The starting design is a nanobody directed at a cystatin domain-containing protein from Rhododendron. Residues are numbered sequentially along each chain, not by an antibody scheme.

Target sequence: MQGFDVGDIPGYVFVPVRPFVLYCRESLERIEGYAKFALDDYNKRNNTTYQIVKALKANVDVRTYYITFQVKDMAGSGSGSPTLNFQAKVETFQGQETVLFVAPEP

Starting design: QVQLQESGGGLVQAGGSLRLSCAASGSISSFSIWTWYRQAPGKQREWVATMFGSGLTLYASSVEGRFTLSRDNAKNTVYLQMNSLKPEDTAVYYCNLYQRSENYWGQGTQVTVSS

The two are predicted to dock like this:
Amino acid sequence: MQGFDVGDIPGYVFVPVRPFVLYCRESLERIEGYAKFALDDYNKRNNTTYQIVKALKANVDVRTYYITFQVKDMAGSGSGSPTLNFQAKVETFQGQETVLFVAPEP
Amino acid sequence: QVQLQESGGGLVQAGGSLRLSCAASGSISSFSIWTWYRQAPGKQREWVATMFGSGLTLYASSVEGRFTLSRDNAKNTVYLQMNSLKPEDTAVYYCNLYQRSENYWGQGTQVTVSS
């Protein structure tokens, strides 16, 4: 998906996609909020119970965030549920968040 | 470390109301995210409602207009006001707190709505 790897889209961006700083506590918590929002949308639409673990990578293009994050499946309450990565594209506009895309990372 | 304690569940007739509470002990981030889930017997866990650190709230379509989230920051407590309850709302309700890349869960509180 465009924007999840800044090398994937440099020839097509009107506003450069830039790495979003995740090692700052406030930035990380903000990005994880967007990821959780996208994940709740995915779970509702797909009748799944994935739980966010942590954000791994984020890039931003003006108001659009490209977030790679780790989740785990909570549907089975057994121990040892494997983690997997998700990607989400979340647009923020006038205090609203819109999930443009959310799915497991290929 | 954060520990969560849910309360307020019980038996109520259809059309009635209950208020669930989820109280947290420990240090709570201003970016903390509070989520209610529910699970009925034989069903998958279902997202009910989320409150973000900003105060933004989201509700599942099945409960929107009937359930309301609120928060008391001084008590580190989130409330789920459940009105116009239906038998379909019968479930164990779980509180989740997500902050600083960690998830914390309560033990659940039973809500039973009789017809």
């Amino acid at each position: 998906m465009q924007g999840f790897d800044v090398g994937d889209i440099p020839g097509y961006v009107f506003v450069p996609v830039r790495p979003f700083v995740l090692y700052c506590r406030e930035s990380l918590e903000r990005i994880e909020g967007y990821a959780k929002f996208a994940l709740d949308d995915y779970n509702k639409r797909n009748n799944t119970t994935y739980q966010i673990v942590k954000a791994l990578k984020a890039n931003v293009d003006v108001r659009t965030y490209y977030i790679t994050f780790q989740v785990k499946d909570m549907a089975g309450s057994g121990s040892g549920s494997p983690t997997l990565n998700f990607q989400a594209k979340v647009e923020t506009f006038q205090g609203q968040e819109t999930v443009l895309f959310v799915a497991p990372e290929p | 470390q954060v520990q969560l304690q849910e309360s307020g569940g019980g038996l109520v007739q259809a059309g009635g109301s209950l208020r669930l509470s989820c109280a947290a002990s420990g240090s709570i981030s201003s970016f903390s995210i509070w989520t209610w889930y529910r699970q009925a017997p034989g069903k998958q866990r279902e997202w009910v409602a989320t409150m973000f650190g900003s105060g933004l709230t989201l509700y599942a379509s099945s409960v929107e207009g009937r359930f309301t989230l609120s928060r008391d920051n001084a008590k580190n407590t989130v409330y789920l006001q459940m009105n116009s309850l239906k038998p379909e709302d019968t479930a164990v309700y779980y509180c989740n707190l997500y902050q600083r890349s960690e998830n914390y869960w309560g033990q659940g509180t039973q809500v039973t709505v009789s017809s």

The binder lies along a helical face of the target and a neighboring strand. Its CDR1 meets the target around Glu29 and Lys36, CDR2 and the framework cover Phe37, Asp40 and Lys44, and CDR3 spans helical Glu32 and strand residues Gln51 to Val53. All structures and binding outcomes here are predictions from modeled interfaces, not measurements.

## Variant 1: position 58

The first change is lysine in place of Leu58, a CDR2 residue that packs against the target's Phe37. When it is modeled, the complex is destabilized. Lysine still lies against Phe37 but finds no charged partner, which may make it a poor trade in this setting. The binder's Tyr98 also trades packing on the target's Val53 for Lys36.

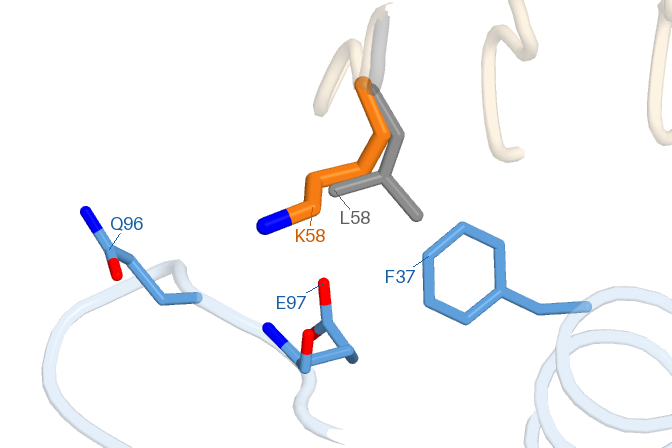
Lysine in place of Leu58 near the target's Phe37, Gln96 and Glu97, with the old side chain gray (overlaid on the new pose), the new one orange and target residues blue. Only one of the repeated predictions is pictured each time, with dashes for its possible hydrogen bonds; a bond that most other predictions lack is treated as absent in the text.

## Variant 2: position 101

Histidine goes in place of CDR3's Ser101, which hydrogen-bonds to the target's Glu32 through both backbone and side chain. If this change is made, binding is likely to be far poorer. No reliable pose emerges. The ring may be too large to fit where serine does.

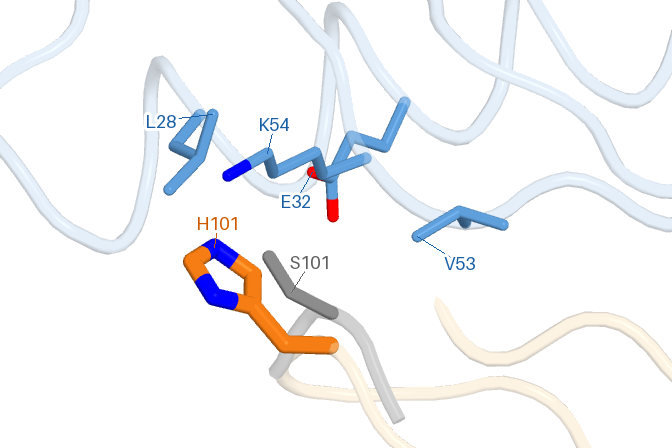
Histidine in place of Ser101, with the target's Leu28, Glu32, Val53 and Lys54.

## Variant 3: positions 33 and 103

This variant has aspartate in place of Ile33 and tyrosine in place of Asn103. Ile33, in CDR1, packs on the target's Lys36, while Asn103, in CDR3, hydrogen-bonds to Gln51 and the backbone of Ile52. With both in place, the binder appears to underperform the running best badly. Its placement is uncertain, and lost packing or lost strand hydrogen bonds could be responsible.

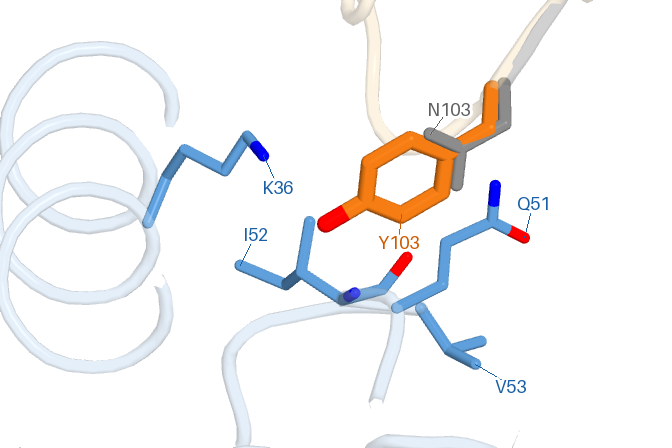
Tyrosine in place of Asn103, overlaid on the earlier pose near the target's Gln51 and Ile52.

## Variant 4: positions 101 and 103

Tryptophan in place of Ser101 comes with leucine in place of Asn103, altering the residues that bond to the target's Glu32 and strand. When the pair is modeled, the complex is strongly destabilized, with no dependable pose. Neither new side chain is likely to reproduce those hydrogen bonds, though their separate effects are unknown.

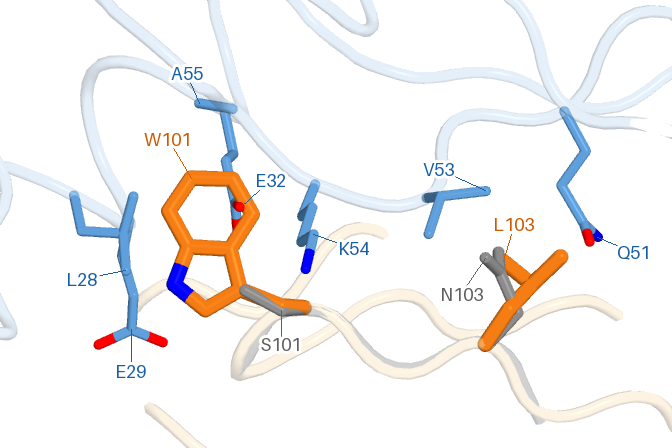
Tryptophan in place of Ser101 and leucine in place of Asn103, overlaid on the earlier pose by the target's Glu32, Gln51 and Lys54.

## Variant 5: position 57

Lysine goes in place of Thr57, a CDR2 residue with no lasting target contact. If this change is made, binding is likely to be much poorer. Lysine makes no lasting contact either, and the binder's Tyr98 loses its packing on the target's Val53. The contacts do not explain so large a drop.

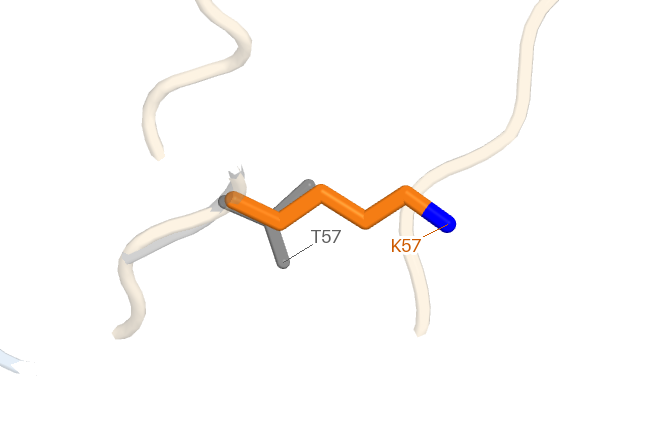
Lysine in place of Thr57, with the old binder overlaid on the new pose and no target residue close enough to draw.

## Variant 6: position 56

Next is lysine in place of CDR2's Leu56, which only grazes the target's Glu97. With it in place, the binder appears to outbind the running best, and the change is carried forward. Lys56 forms a salt bridge with Glu97 and packs on Phe37, while the binder's Tyr37 gains contact with the target's Met74. Lysine probably suits the spot because its hydrocarbon stem can rest on a ring while its charged tip reaches an acid.

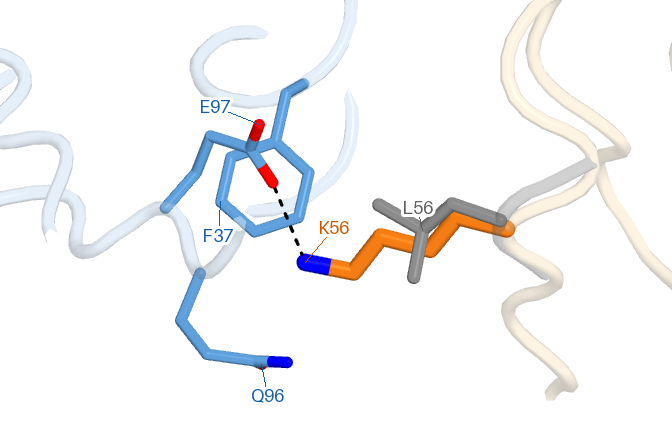
Lysine in place of Leu56, with the target's Phe37, Gln96 and Glu97.

## Variant 7: positions 33 and 98

Arginine in place of Ile33 accompanies methionine in place of Tyr98. Ile33 rests on the target's Lys36. Tyr98, in CDR3, packs on Glu32, Ile52 and Val53 and hydrogen-bonds to Glu32 and the Val53 backbone. When these changes are modeled, the complex is severely destabilized and has no settled arrangement. Arginine might be repelled by Lys36, and methionine lacks tyrosine's ring and hydroxyl, so either could contribute.

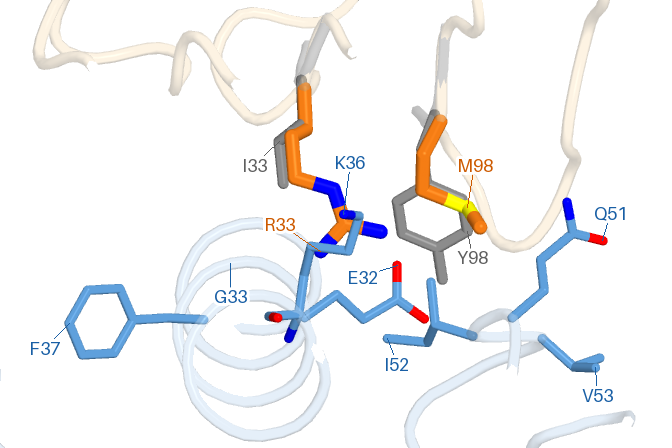
Methionine in place of Tyr98 and arginine in place of Ile33, overlaid on the earlier pose near the target's Glu32, Lys36 and Val53.

## Variant 8: positions 56 and 98

Tryptophan goes in place of Lys56, the partner of the target's Glu97, and phenylalanine in place of Tyr98, which links the target's helix and strand. If both changes are made, binding is likely to be far poorer. Trp56 keeps the Phe37 packing without the salt bridge. Phe98 still packs on Glu32 and Ile52 but loses Val53 and the hydrogen bonds. Packing alone seems insufficient, although the loss cannot be divided between the sites.

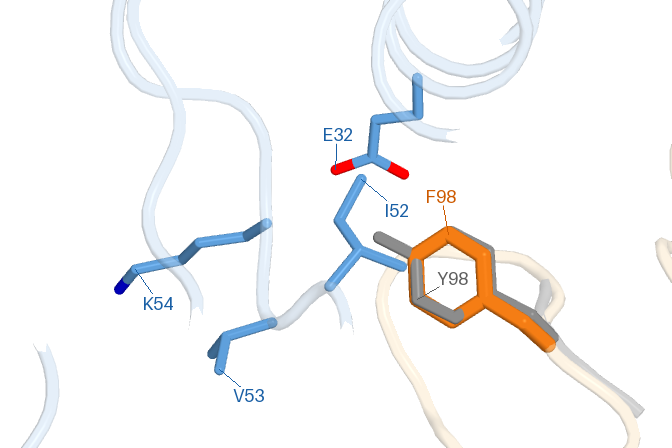
Phenylalanine in place of Tyr98, with the target's Glu32, Ile52 and Val53.

## Variant 9: positions 98 and 99

Proline in place of Tyr98 is paired with valine in place of Gln99. The tyrosine bonds to the target's Glu32 and Val53, whereas the glutamine merely brushes Glu29. With these in place, the binder appears to fall far short of the running best. No clear pose is found, perhaps because proline removes tyrosine's contacts and constrains the CDR3 backbone.

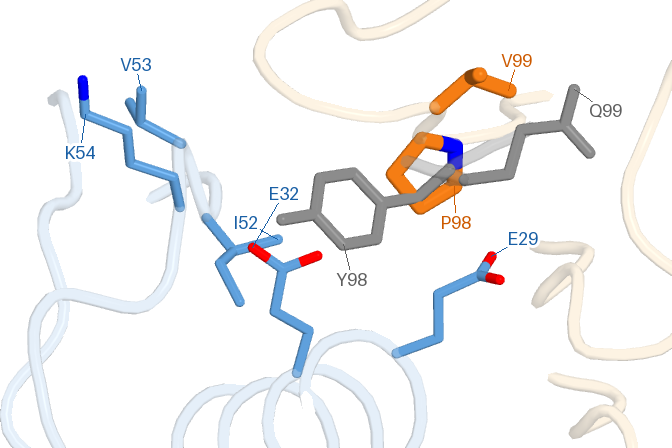
Proline in place of Tyr98 and valine in place of Gln99, overlaid on the earlier pose by the target's Glu29, Glu32 and Val53.

## Variant 10: positions 29 and 35

CDR1 receives histidine in place of Ser29, which hydrogen-bonds to the target's Glu29, and tryptophan in place of Thr35, which has slight contact with Lys36. When the two are modeled, the complex is greatly destabilized. The binder cannot be placed reliably. Both side chains grow, so crowding at either site is plausible.

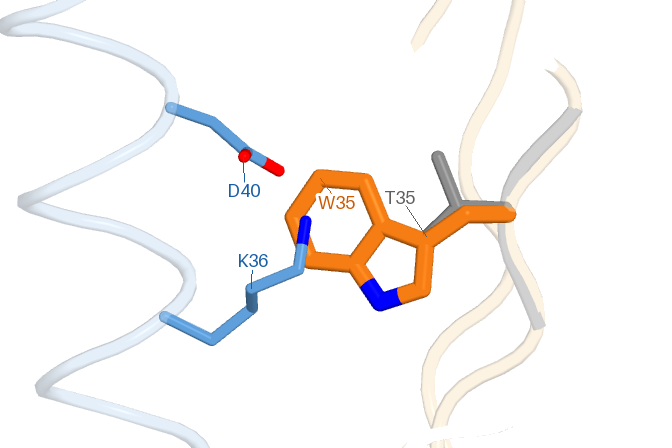
Tryptophan in place of Thr35, overlaid on the earlier pose beside the target's Lys36 and Asp40.

## Variant 11: positions 52 and 100

This variant has tyrosine in place of Phe52 and isoleucine in place of Arg100. Phe52, in CDR2, packs on the target's Lys36 and Phe37, and Arg100, in CDR3, sits near the like-charged Arg25. If both changes are made, binding is likely to be better, and both join the running best.

Tyr52 keeps the packing and adds a hydrogen bond to Asp40, while Ile100 packs on Arg25 and Glu29. The added bond and the relief of repulsion could each help, apparently outweighing the contacts that the binder's Phe31 loses with the target's Glu26 and Arg30.

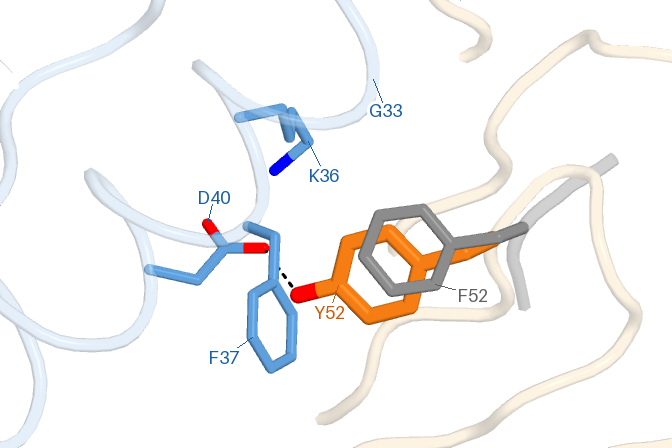
Tyrosine in place of Phe52, with the target's Lys36, Phe37 and Asp40.

## Variant 12: position 58

Isoleucine goes in place of Leu58, which now only skims the target's Asp40 and Lys44. With it in place, the binder appears to roughly match the running best, which keeps leucine. Ile58 packs on Asp40, and the binder's Phe31 regains the target's Glu26. Exchanging similar nonpolar side chains probably offers this charged patch little.

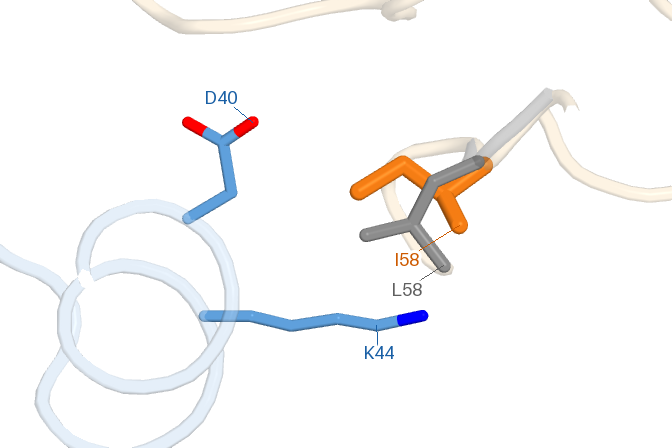
Isoleucine in place of Leu58, with the target's Asp40 and Lys44.

## Variant 13: positions 96 and 101

CDR3 takes tyrosine in place of Asn96, which lightly touches the target's Gln51, and threonine in place of Ser101, which bonds to Glu32 and now packs on Lys54. When these are modeled, the complex is sharply destabilized and its geometry is uncertain. Threonine retains a hydroxyl, but its extra methyl or the bulk of Tyr96 may disturb the loop.

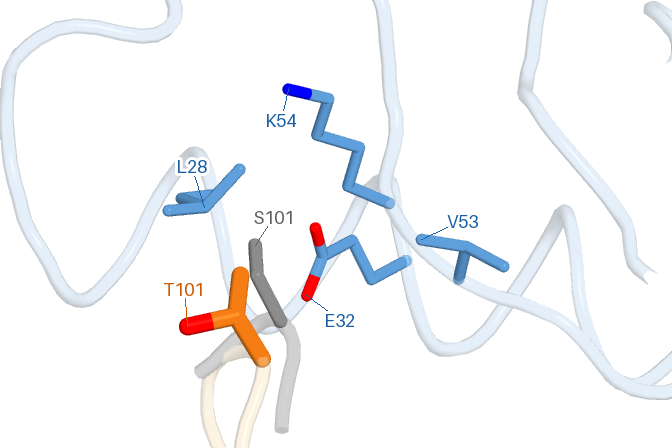
Threonine in place of Ser101, with the target's Leu28, Glu32 and Lys54.

## Variant 14: positions 29 and 101

Arginine in place of Ser29 and aspartate in place of Ser101 alter the hydrogen-bond partners of the target's Glu29 and Glu32, respectively. If both changes are made, binding is likely to be poorer. Arg29 forms a salt bridge with Glu29 but packs against the positive Arg25. Asp101 keeps the Lys54 contact but loses the bonds to Glu32 and sets a negative charge beside it. Repulsion and lost bonds may together outweigh the new bridge.

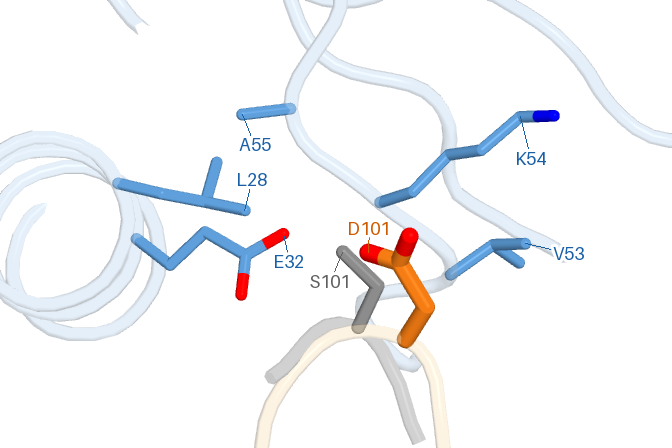
Aspartate in place of Ser101, with the target's Glu32 and Lys54.

## Variant 15: position 98

Proline in place of Tyr98 now comes alone, at the residue touching the target's Glu32, Ile52 and Val53. With it in place, the binder appears to trail the running best by a wide margin, and no trustworthy pose results. Proline is thus enough by itself for a large predicted loss, whether through missing contacts or a distorted loop.

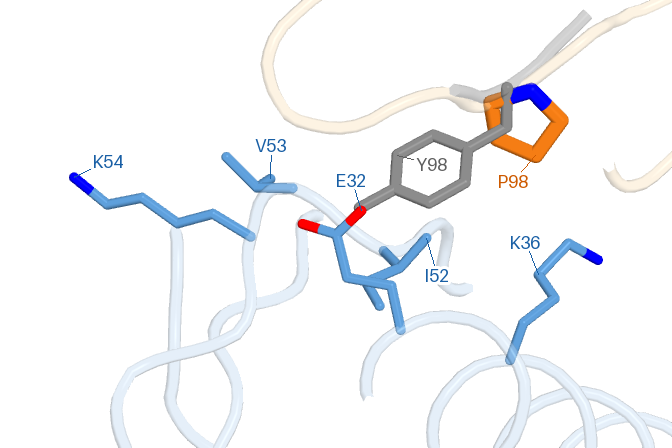
Proline in place of Tyr98, with the target's Glu32, Ile52 and Val53.

## Variant 16: positions 50 and 98

Glutamine goes in place of CDR2's Thr50, now only loosely touching the target's Lys36 and Asp40, and arginine in place of Tyr98, which bonds to Glu32 and Val53. When the pair is modeled, the complex is heavily destabilized, without a well-defined pose. Arginine could in principle pair with Glu32 but may not fit as the ring does, and glutamine's share is unknown.

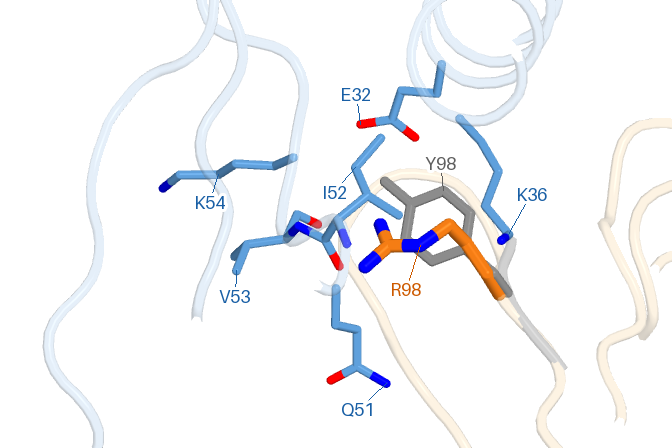
Arginine in place of Tyr98, overlaid on the earlier pose near the target's Glu32, Lys36 and Val53.

## Variant 17: positions 30 and 58

Arginine in place of Ser30 comes with lysine in place of Leu58. Ser30, in CDR1, has no persistent target contact, and Leu58 skims the target's Asp40 and Lys44. If both changes are made, binding is likely to be better, and both are kept.

Arg30 makes no persistent contact either. Lys58 packs on the target's Phe37, hydrogen-bonds to its backbone and forms a salt bridge with Asp41. That bridge is absent in variant 1, so the intervening changes may position the lysine differently. It is a plausible source of the gain, but a contribution from Arg30 cannot be excluded.

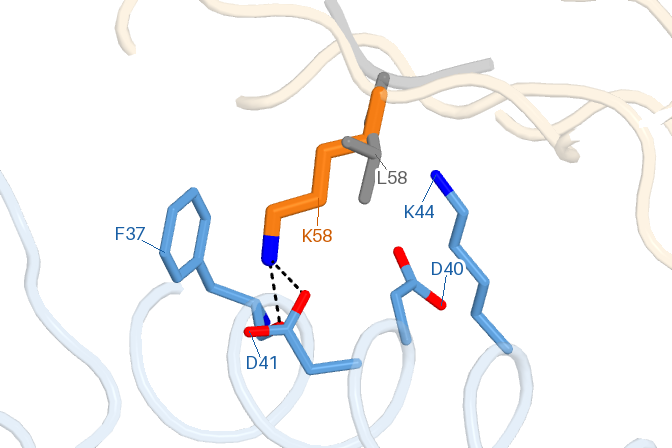
Lysine in place of Leu58, with the target's Phe37, Asp40, Asp41 and Lys44.

## The resulting design

Variant 17 is the best overall, with a confidently modeled interface and far better predicted binding than the start. Its changed residues are Arg30, Tyr52, Lys56, Lys58 and Ile100.

Final design: QVQLQESGGGLVQAGGSLRLSCAASGSISRFSIWTWYRQAPGKQREWVATMYGSGKTKYASSVEGRFTLSRDNAKNTVYLQMNSLKPEDTAVYYCNLYQISENYWGQGTQVTVSS

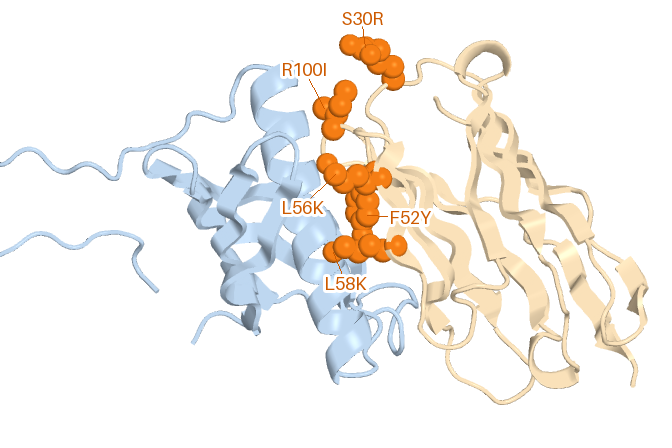
The whole final complex, with the target pale blue, the binder pale orange and side chains that differ from the start as orange spheres.

## What this target wants

In CDR3, the predictions favor tyrosine at 98 to link the target's Glu32 to its strand, a small serine at 101 to bond to Glu32, and asparagine at 103 to bond to the Ile52 backbone. Every variant altering these positions is predicted to bind worse, although only histidine at 101 and proline at 98 are tested alone.

In CDR2, they favor tyrosine at 52 for packing plus a bond to the target's Asp40, lysine at 56 for Glu97, and lysine at 58 provided it can reach Asp41. With less direct evidence, they favor nonpolar residues at binder positions 33 and 100, against the stems of the target's Lys36 and Arg25, and retaining the binder's Ser29 and Thr57.

The predictions disfavor like charges beside the target's Arg25 or Glu32, added bulk at binder position 101, and giving up hydrogen bonds for packing alone. Added positive charge looks most useful where it has an acidic partner and no positive neighbor.